The binder covered a surface made mostly of loops, with a few helical residues alongside, on a GGDEF domain-containing protein from an unclassified Mesorhizobium. The binder itself was a helical minibinder of 65 residues.

Target sequence: MNRRALNSLYGERVFGPFMSVAMFDLDHFKRTNDIYGHPVGDRVLCRFAAVIKKYDRVGVDAFRLGGEEFALVMSRMTEDKAYDLASRIGVAFGTEVVPTPRGPLRSSVSGGIGFGKEDGSSLDEVLAEADRALYAAKNAGRNRVLVLDGKADGPALRSA

Starting binder sequence: SKTKRTQRRYEAGLRIFVEEGDPEAAADLRRYERLKAAGDEAGLRAFVKELVRKLDRANDEADAQ

In silico complex, binder last:
Amino acid sequence: MNRRALNSLYGERVFGPFMSVAMFDLDHFKRTNDIYGHPVGDRVLCRFAAVIKKYDRVGVDAFRLGGEEFALVMSRMTEDKAYDLASRIGVAFGTEVVPTPRGPLRSSVSGGIGFGKEDGSSLDEVLAEADRALYAAKNAGRNRVLVLDGKADGPALRSA
Amino acid sequence: SKTKRTQRRYEAGLRIFVEEGDPEAAADLRRYERLKAAGDEAGLRAFVKELVRKLDRANDEADAQ
């Protein structure tokens, strides 16, 4: 599903404590295209799409937001389980190997999670929190899923 | 207290799902409200733990499919 589908399904939804969004971004995707060409880059994207789709089920909806960015909306799930699920996706993708004419290619993905609040959150607020956590994951060395620990302006970070 | 904050978080989550028409959340919320009205703090703590275990179990089972 794409960005339009995400907004259609969740754009007016209230995100409470049992709901969250993970955002994923493929690590070094421009470098992959530059070194191996777009056909290999497309195969890397397809491999991640296939990995994340394995987790698509009742209460877990996967979306491709653009280029190398994906989202996972998790419903009826505690924060610890949402973190575990997003971390397992990252680990599963990290073990994927894409055959290329230049040899096997292994890639990784970074992720960040935003959580619905007691007072309710909009999709945009949860996405903004997820995006901030994703940015922190990239800055911490990539190939990880992070959450922001408790406060919007607090720098506390957690990893799996 | 952390216990009361946790209870408020799960109540808020249930109310949102009730507004969406979820009959299981409605039953859970009615049980929560009965315990709260009775002043049964030990029962509320036990019920919230039961809800967490139920959610985690359902997700573990769904992920195993």

The binder's first helix lay along the target's loop residues R13, V14, P17 and F18 and reached E118. Its third helix ran past the target's R76, M77 and T78 toward the positively charged R57, K81 and R88. All structures and binding changes described here came from computational prediction, and none was measured. Each variant was built from, and compared with, the best design so far, called the template.

## Variant 1: F17V and D56Y

Under F17V and D56Y, the predicted affinity moved sharply downward. In the template, binder F17 rested against the target's F18, M19 and R76, while binder D56 formed a hydrogen bond with target T78 and touched K81. The variant could not be placed reliably on the target. Valine offers much less surface than a phenyl ring, and tyrosine is bulky for a spot held by a short acid, so either substitution could have been responsible.

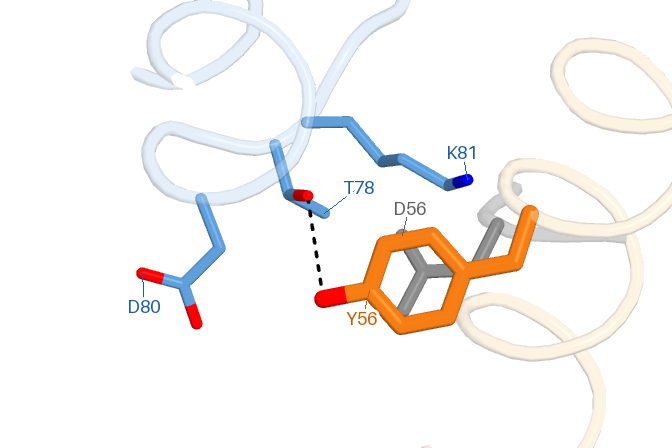
Binder substitution D56Y is shown with the old side chain in gray, the new one in orange, and the target's T78, D80 and K81 in blue. These views use one predicted model apiece and draw its polar contacts as dashes; some don't hold up in repeat predictions, and the text doesn't count them.

## Variant 2: K2R

Following K2R, the target was predicted to be bound about as well as by the template. At the very beginning of the first helix, neither lysine nor arginine made lasting contact with the target. Exchanging one positive side chain for another there apparently mattered little, and the template was kept.

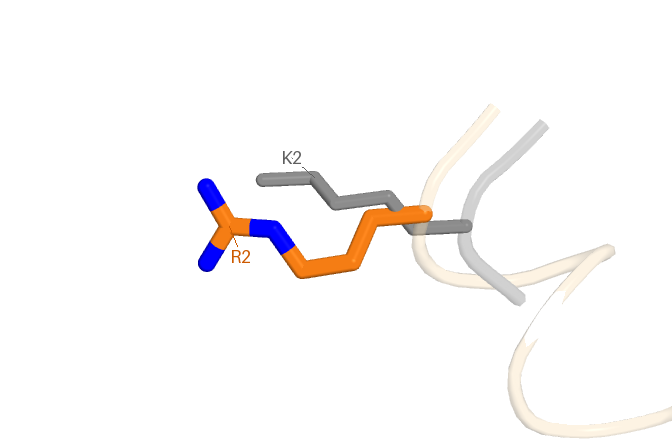
Binder substitution K2R is shown with no target residue close enough to be drawn.

## Variant 3: L14E

Here is what L14E did in the model: it greatly lowered affinity. Binder L14, in the first helix, had only grazed target F18, yet with glutamate the binding arrangement became uncertain. So light a contact hardly accounts for the loss. The leucine may have supported neighboring binder side chains or sheltered the aromatic patch from water, tasks for which a charged residue is poorly suited.

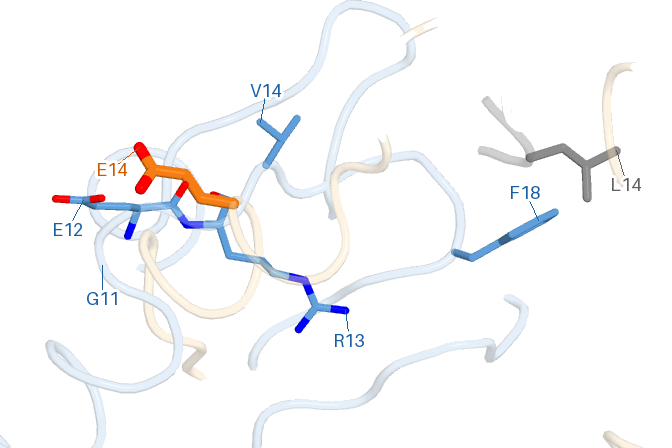
Binder substitution L14E is overlaid on the template's pose, near the target's E12, R13, V14 and F18.

## Variant 4: Y10N

Y10N was likely a setback for predicted binding. Binder Y10, one helical turn before L14, had set its ring against target F18, and the asparagine variant yielded no dependable model of the complex. A small polar amide presumably could not replace the broad face that tyrosine offered to the target's ring.

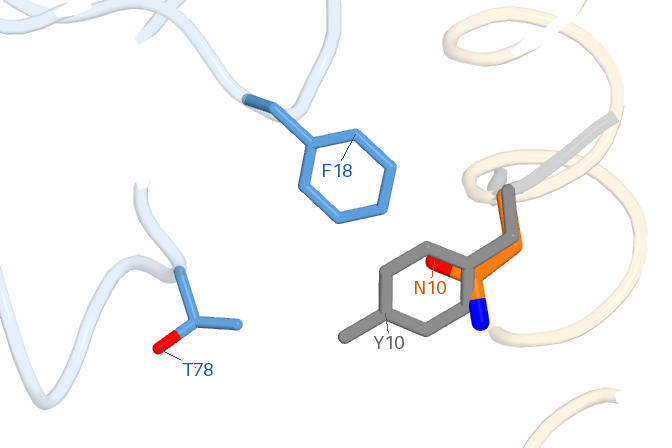
Binder substitution Y10N is shown beside the target's F18 and T78.

## Variant 5: L14A

Variant L14A, modelled against the target, showed a loss in affinity. The leucine's light touch on target F18 again gave way to an uncertain placement, although the penalty was smaller than with glutamate. Because alanine adds no charge, the pair of results suggested that the leucine's nonpolar bulk was useful in itself and that a negative charge did further harm.

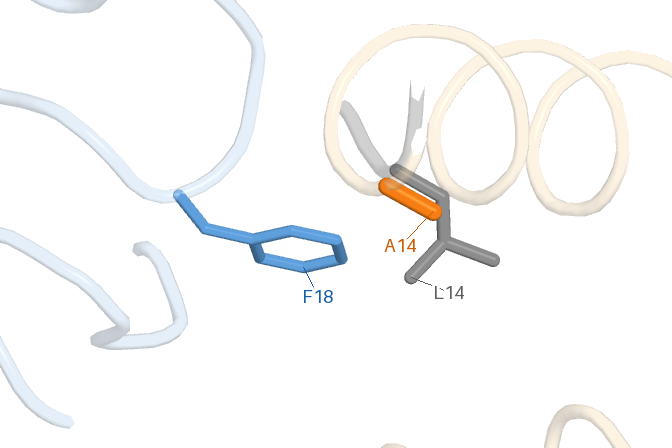
Binder substitution L14A is shown beside target F18.

## Variant 6: G13L and L55F

Predicted affinity following G13L and L55F turned out far lower. Binder G13, in the first helix, had just brushed the target's P17 and F18, while binder L55, in the third, leaned on target F18 and R76. With both enlarged, no convincing complex emerged. Crowding around target F18 was a plausible cause, but the blame could not be assigned to either substitution.

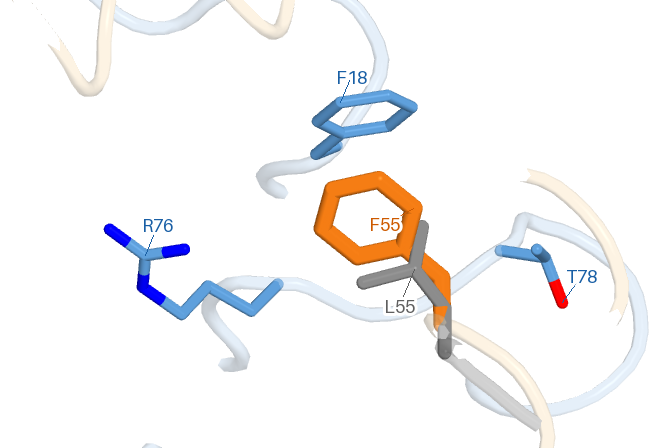
Binder substitution L55F is overlaid on the template's pose, near the target's F18, R76 and T78.

## Variant 7: E20K

Under E20K, the computed affinity moved downward. Binder E20, toward the end of the first helix, had formed a salt bridge with target R13, and the lysine variant had no well-defined position on the target. Reversing the charge probably turned an attraction to that arginine into a repulsion.

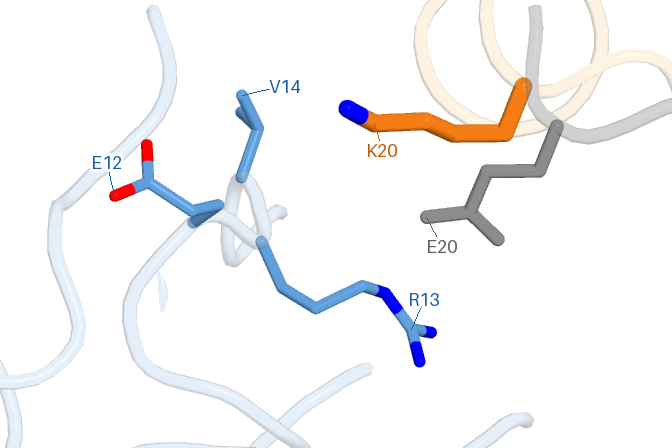
Binder substitution E20K is shown near the target's E12, R13 and V14.

## Variant 8: G13A and F17K

Following G13A and F17K, the target was expected to be bound far worse than by the template. Binder G13 had sat close to target P17 and F18, and binder F17 had covered target F18, M19 and R76. The model could not settle on an arrangement for the variant. Lysine removed an aromatic face and put a positive charge where the target presented an arginine, while alanine added a methyl group where space may have been scarce. Their effects could not be separated.

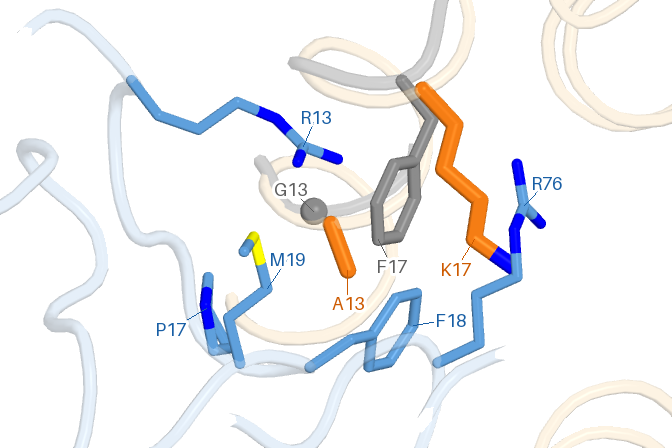
Binder substitutions F17K and G13A are overlaid on the template's pose, near the target's R13, P17, F18, M19 and R76.

## Variant 9: R5Q

In the model, R5Q kept affinity essentially unchanged. Binder R5, early in the first helix, only skimmed target E118, and glutamine did the same. Opposite charges can look like a useful pair, but this arginine's charge seemed to contribute little. The starting design remained the template.

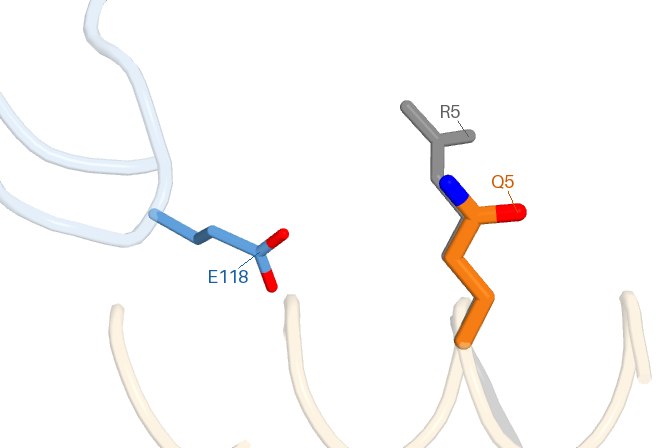
Binder substitution R5Q is shown beside target E118.

## Variant 10: I16H

I16H was likely an improvement, according to the prediction. In the first helix, binder I16 had rested against target V14. Histidine instead lay against target G16 and formed a hydrogen bond with the backbone of target E118, linking separate loops of the target. A flat ring with polar nitrogens can both lie close to a glycine and engage exposed backbone, which may explain its advantage over a purely nonpolar side chain. This variant became the template.

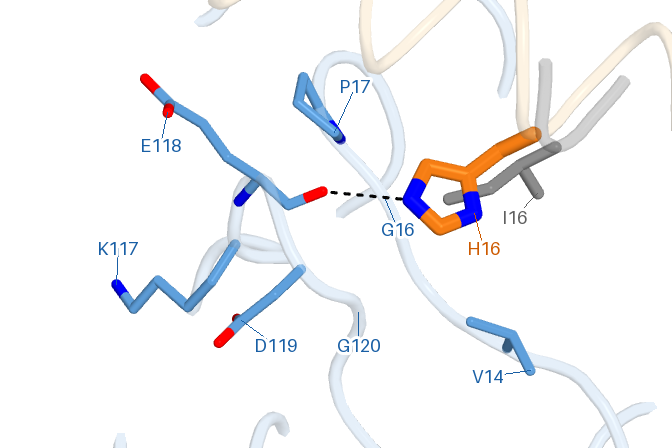
Binder substitution I16H is shown among target loop residues including V14, G16, P17 and E118.

## Variant 11: Y10W

Variant Y10W, modelled against the target, showed a large gain in affinity. Tryptophan met the same partner as tyrosine had, target F18, and binder L55 picked up a contact with target M77. The larger indole ring probably covered F18 more fully and may have helped seat the third helix as well. Y10W joined I16H in the template.

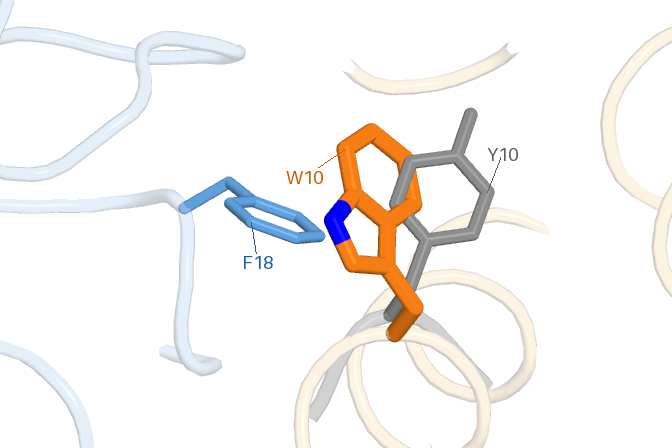
Binder substitution Y10W is shown beside target F18.

## Variant 12: N59D

Predicted affinity following N59D turned out much lower. Binder N59, in the third helix, had formed hydrogen bonds with target R57 and the backbone of target R76, and had touched target M77. Aspartate traded all of this for a salt bridge with R57. Binder D63 lost its own salt bridge with that arginine, and binder L55 lost contact with M77.

Asparagine can donate a hydrogen bond as well as accept one, whereas charged aspartate can only accept, which probably cost it the link to the backbone. The new salt bridge also appeared merely to displace an existing one.

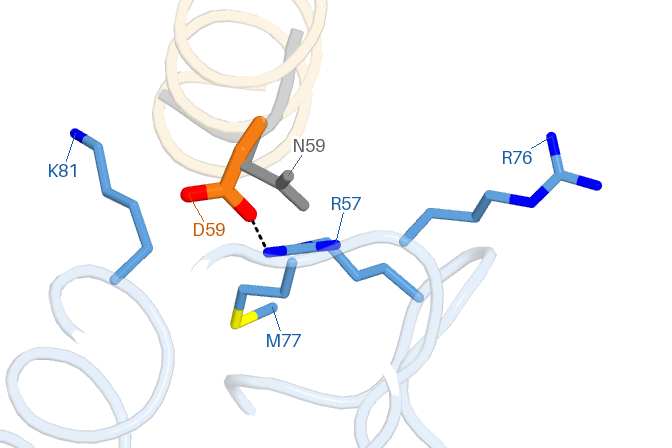
Binder substitution N59D is shown among the target's R57, R76, M77 and K81.

## Variant 13: L55K

Under L55K, the modelled affinity fell steeply. Binder L55 had been nestled among the target's F18, R76 and M77, and with lysine the complex could no longer be predicted with assurance. A positive charge was probably costly in this partly nonpolar spot, especially beside an arginine.

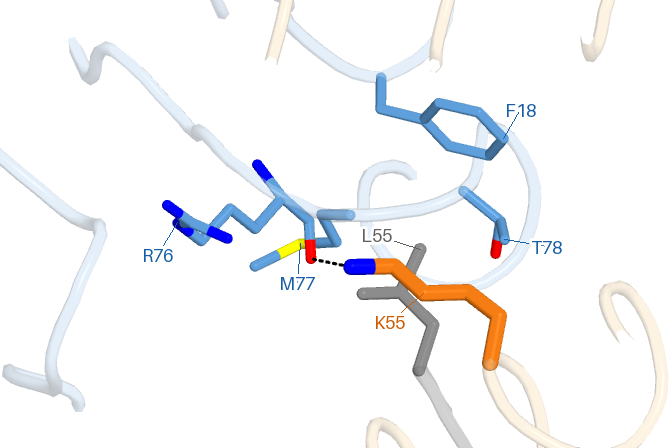
Binder substitution L55K is shown among the target's F18, R76, M77 and T78.

## Variant 14: G13R

Following G13R, the target was predicted to be bound far worse than by the template. Binder G13 had made only faint contact with target P17 and F18, and arginine left the binder without a clear docking position. This time the glycine was replaced on its own. The result, consistent with the paired leucine and alanine variants, suggested that lacking a side chain let the helix approach the target closely, though arginine's charge may also have hurt.

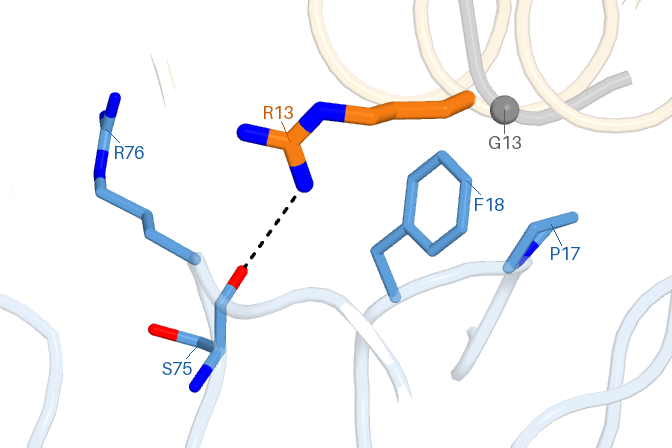
Binder substitution G13R is shown near the target's P17, F18, S75 and R76.

## Variant 15: V52H and A62L

Together, V52H and A62L raised the predicted affinity. Both lay in the third helix. Binder V52 had made no consistent contact, whereas histidine reached target T78. Binder A62 had touched target R57, and leucine kept that contact while extending to target V58. Binder L55 also gained contact with T78. The longer side chains seemed to widen the covered surface, though neither could be credited alone. Both were carried into the template.

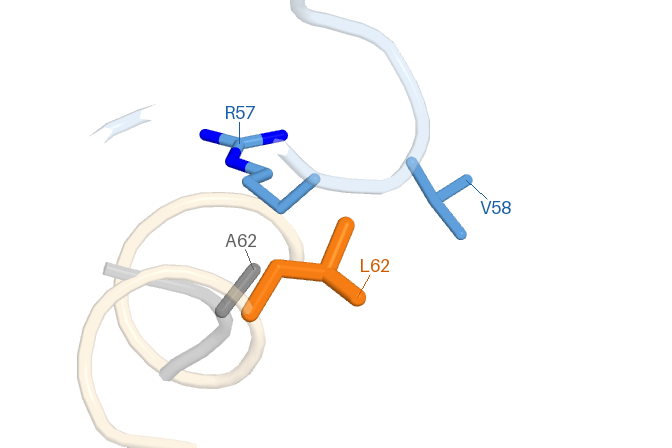
Binder substitution A62L is shown beside the target's R57 and V58.

## Variant 16: W10L

W10L was likely a major setback for predicted binding. Leucine still touched target F18, as tryptophan had, but the surrounding interface shifted. Binder E20 lost a salt bridge it had by then formed with target R76, binder D22 lost its close fit against R76, and binder H52 came away from target T78.

New contacts of binder F17, E20 and N59 with target M19, R13 and K81, respectively, did not compensate. Nonpolar character alone appeared insufficient at position 10, and the template was kept.

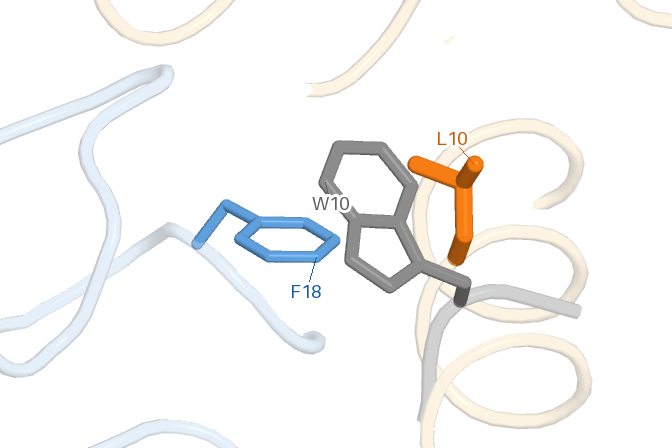
Binder substitution W10L is shown beside target F18.

## Variant 17: A12E and H52V

The variant with A12E and H52V, modelled against the target, showed a loss in affinity. Binder A12, in the first helix, had fitted against target P17 and E118, but glutamate kept only E118, a residue of like charge. Restoring valine at binder position 52 removed that position's contact with target T78, and binder D56 lost touch with target K81.

Binder R9 gained a salt bridge with target E118 and binder H16 reached target P17, but these were not enough. Charge repulsion, the missing histidine, or both could have caused the decline, so the value of H52 alone remained unsettled.

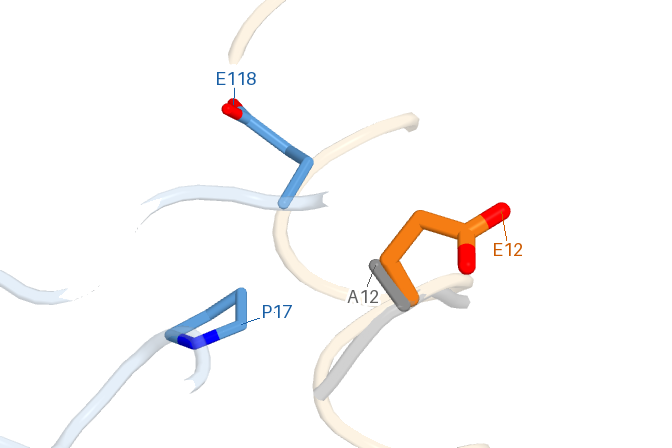
Binder substitution A12E is shown beside the target's P17 and E118.

## Variant 18: F17D

Computed affinity following F17D turned out far lower. Binder F17 had lain against the target's F18 and R76, and the aspartate variant gave no trustworthy complex. An acid might have been expected to suit the arginine, but it offered no broad surface to either partner. Together with the earlier paired valine and lysine variants, this pointed to a need for the large nonpolar ring.

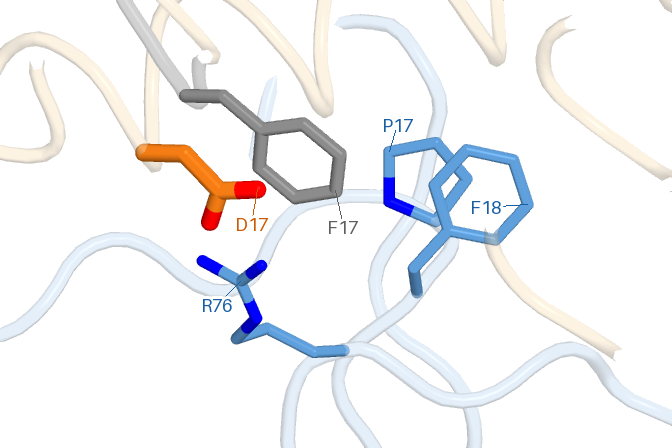
Binder substitution F17D is shown near the target's P17, F18 and R76.

## Variant 19: W10F

In the model, W10F lowered affinity substantially. Phenylalanine retained tryptophan's contact with target F18, but binder L55 lost the contact with target M77 that had arrived with tryptophan. That small change in contacts did not fully explain so large a drop. Since tyrosine and leucine had also fared much worse than tryptophan, the size and shape of the indole probably mattered more than simply being aromatic or nonpolar. The template was kept.

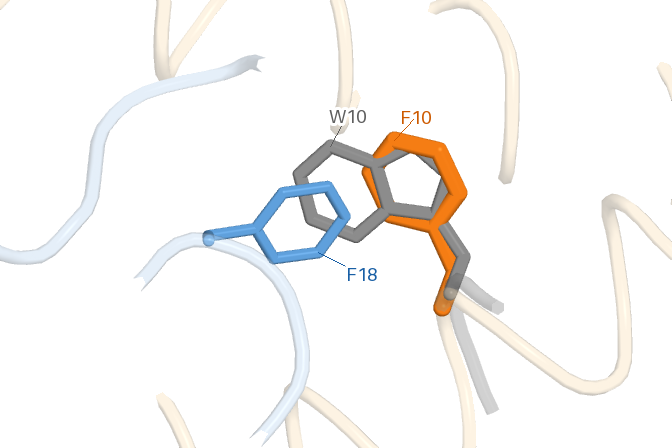
Binder substitution W10F is shown beside target F18.

## The final design and the target's preferences

The best design was variant 15, carrying Y10W, I16H, V52H and A62L. It was predicted to bind far better than the starting design, and its interface was modelled with confidence.

Final binder sequence: SKTKRTQRRWEAGLRHFVEEGDPEAAADLRRYERLKAAGDEAGLRAFVKELHRKLDRANDELDAQ

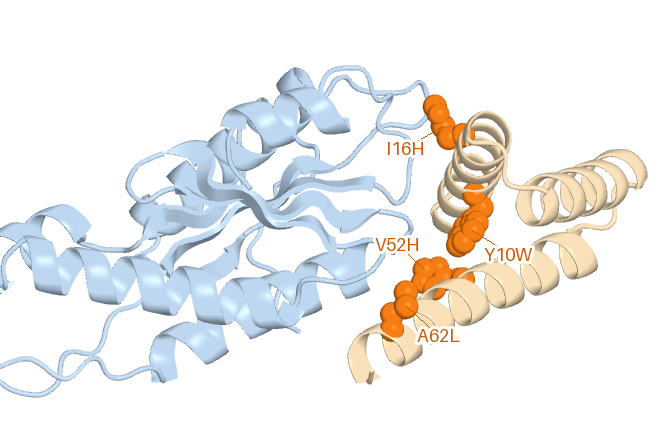
The whole final complex is shown with the target in pale blue, the binder in pale orange, and the side chains that differ from the start as orange spheres.

The predictions favored a close, mostly nonpolar fit around the target's F18 and R76. On the binder, that meant tryptophan at position 10, phenylalanine at 17, leucines at 14 and 55, and glycine at 13, where there seemed to be little room. Next to this core, histidine at 16 suited the target's exposed loop backbone. Histidine at 52 and leucine at 62 were favored as a pair, extending the interface to target T78 and V58.

Around the edge, the predictions favored an acid at binder position 20, facing target R13 and R76, and a neutral amide at 59 that could bond with both target R57 and the backbone of R76. Binder R9 paired with target E79, while binder D22, D60 and D63 paired with the target's R76, K81, R57 and R88, although these binder residues were never varied. Binder positions 2 and 5 tolerated the substitutions tried.

The changes to avoid, by these predictions, were charges at binder positions 13, 14, 17 and 55, smaller side chains at 10 and 14, a positive charge at 20, and an acid at 59, even one that made a new salt bridge.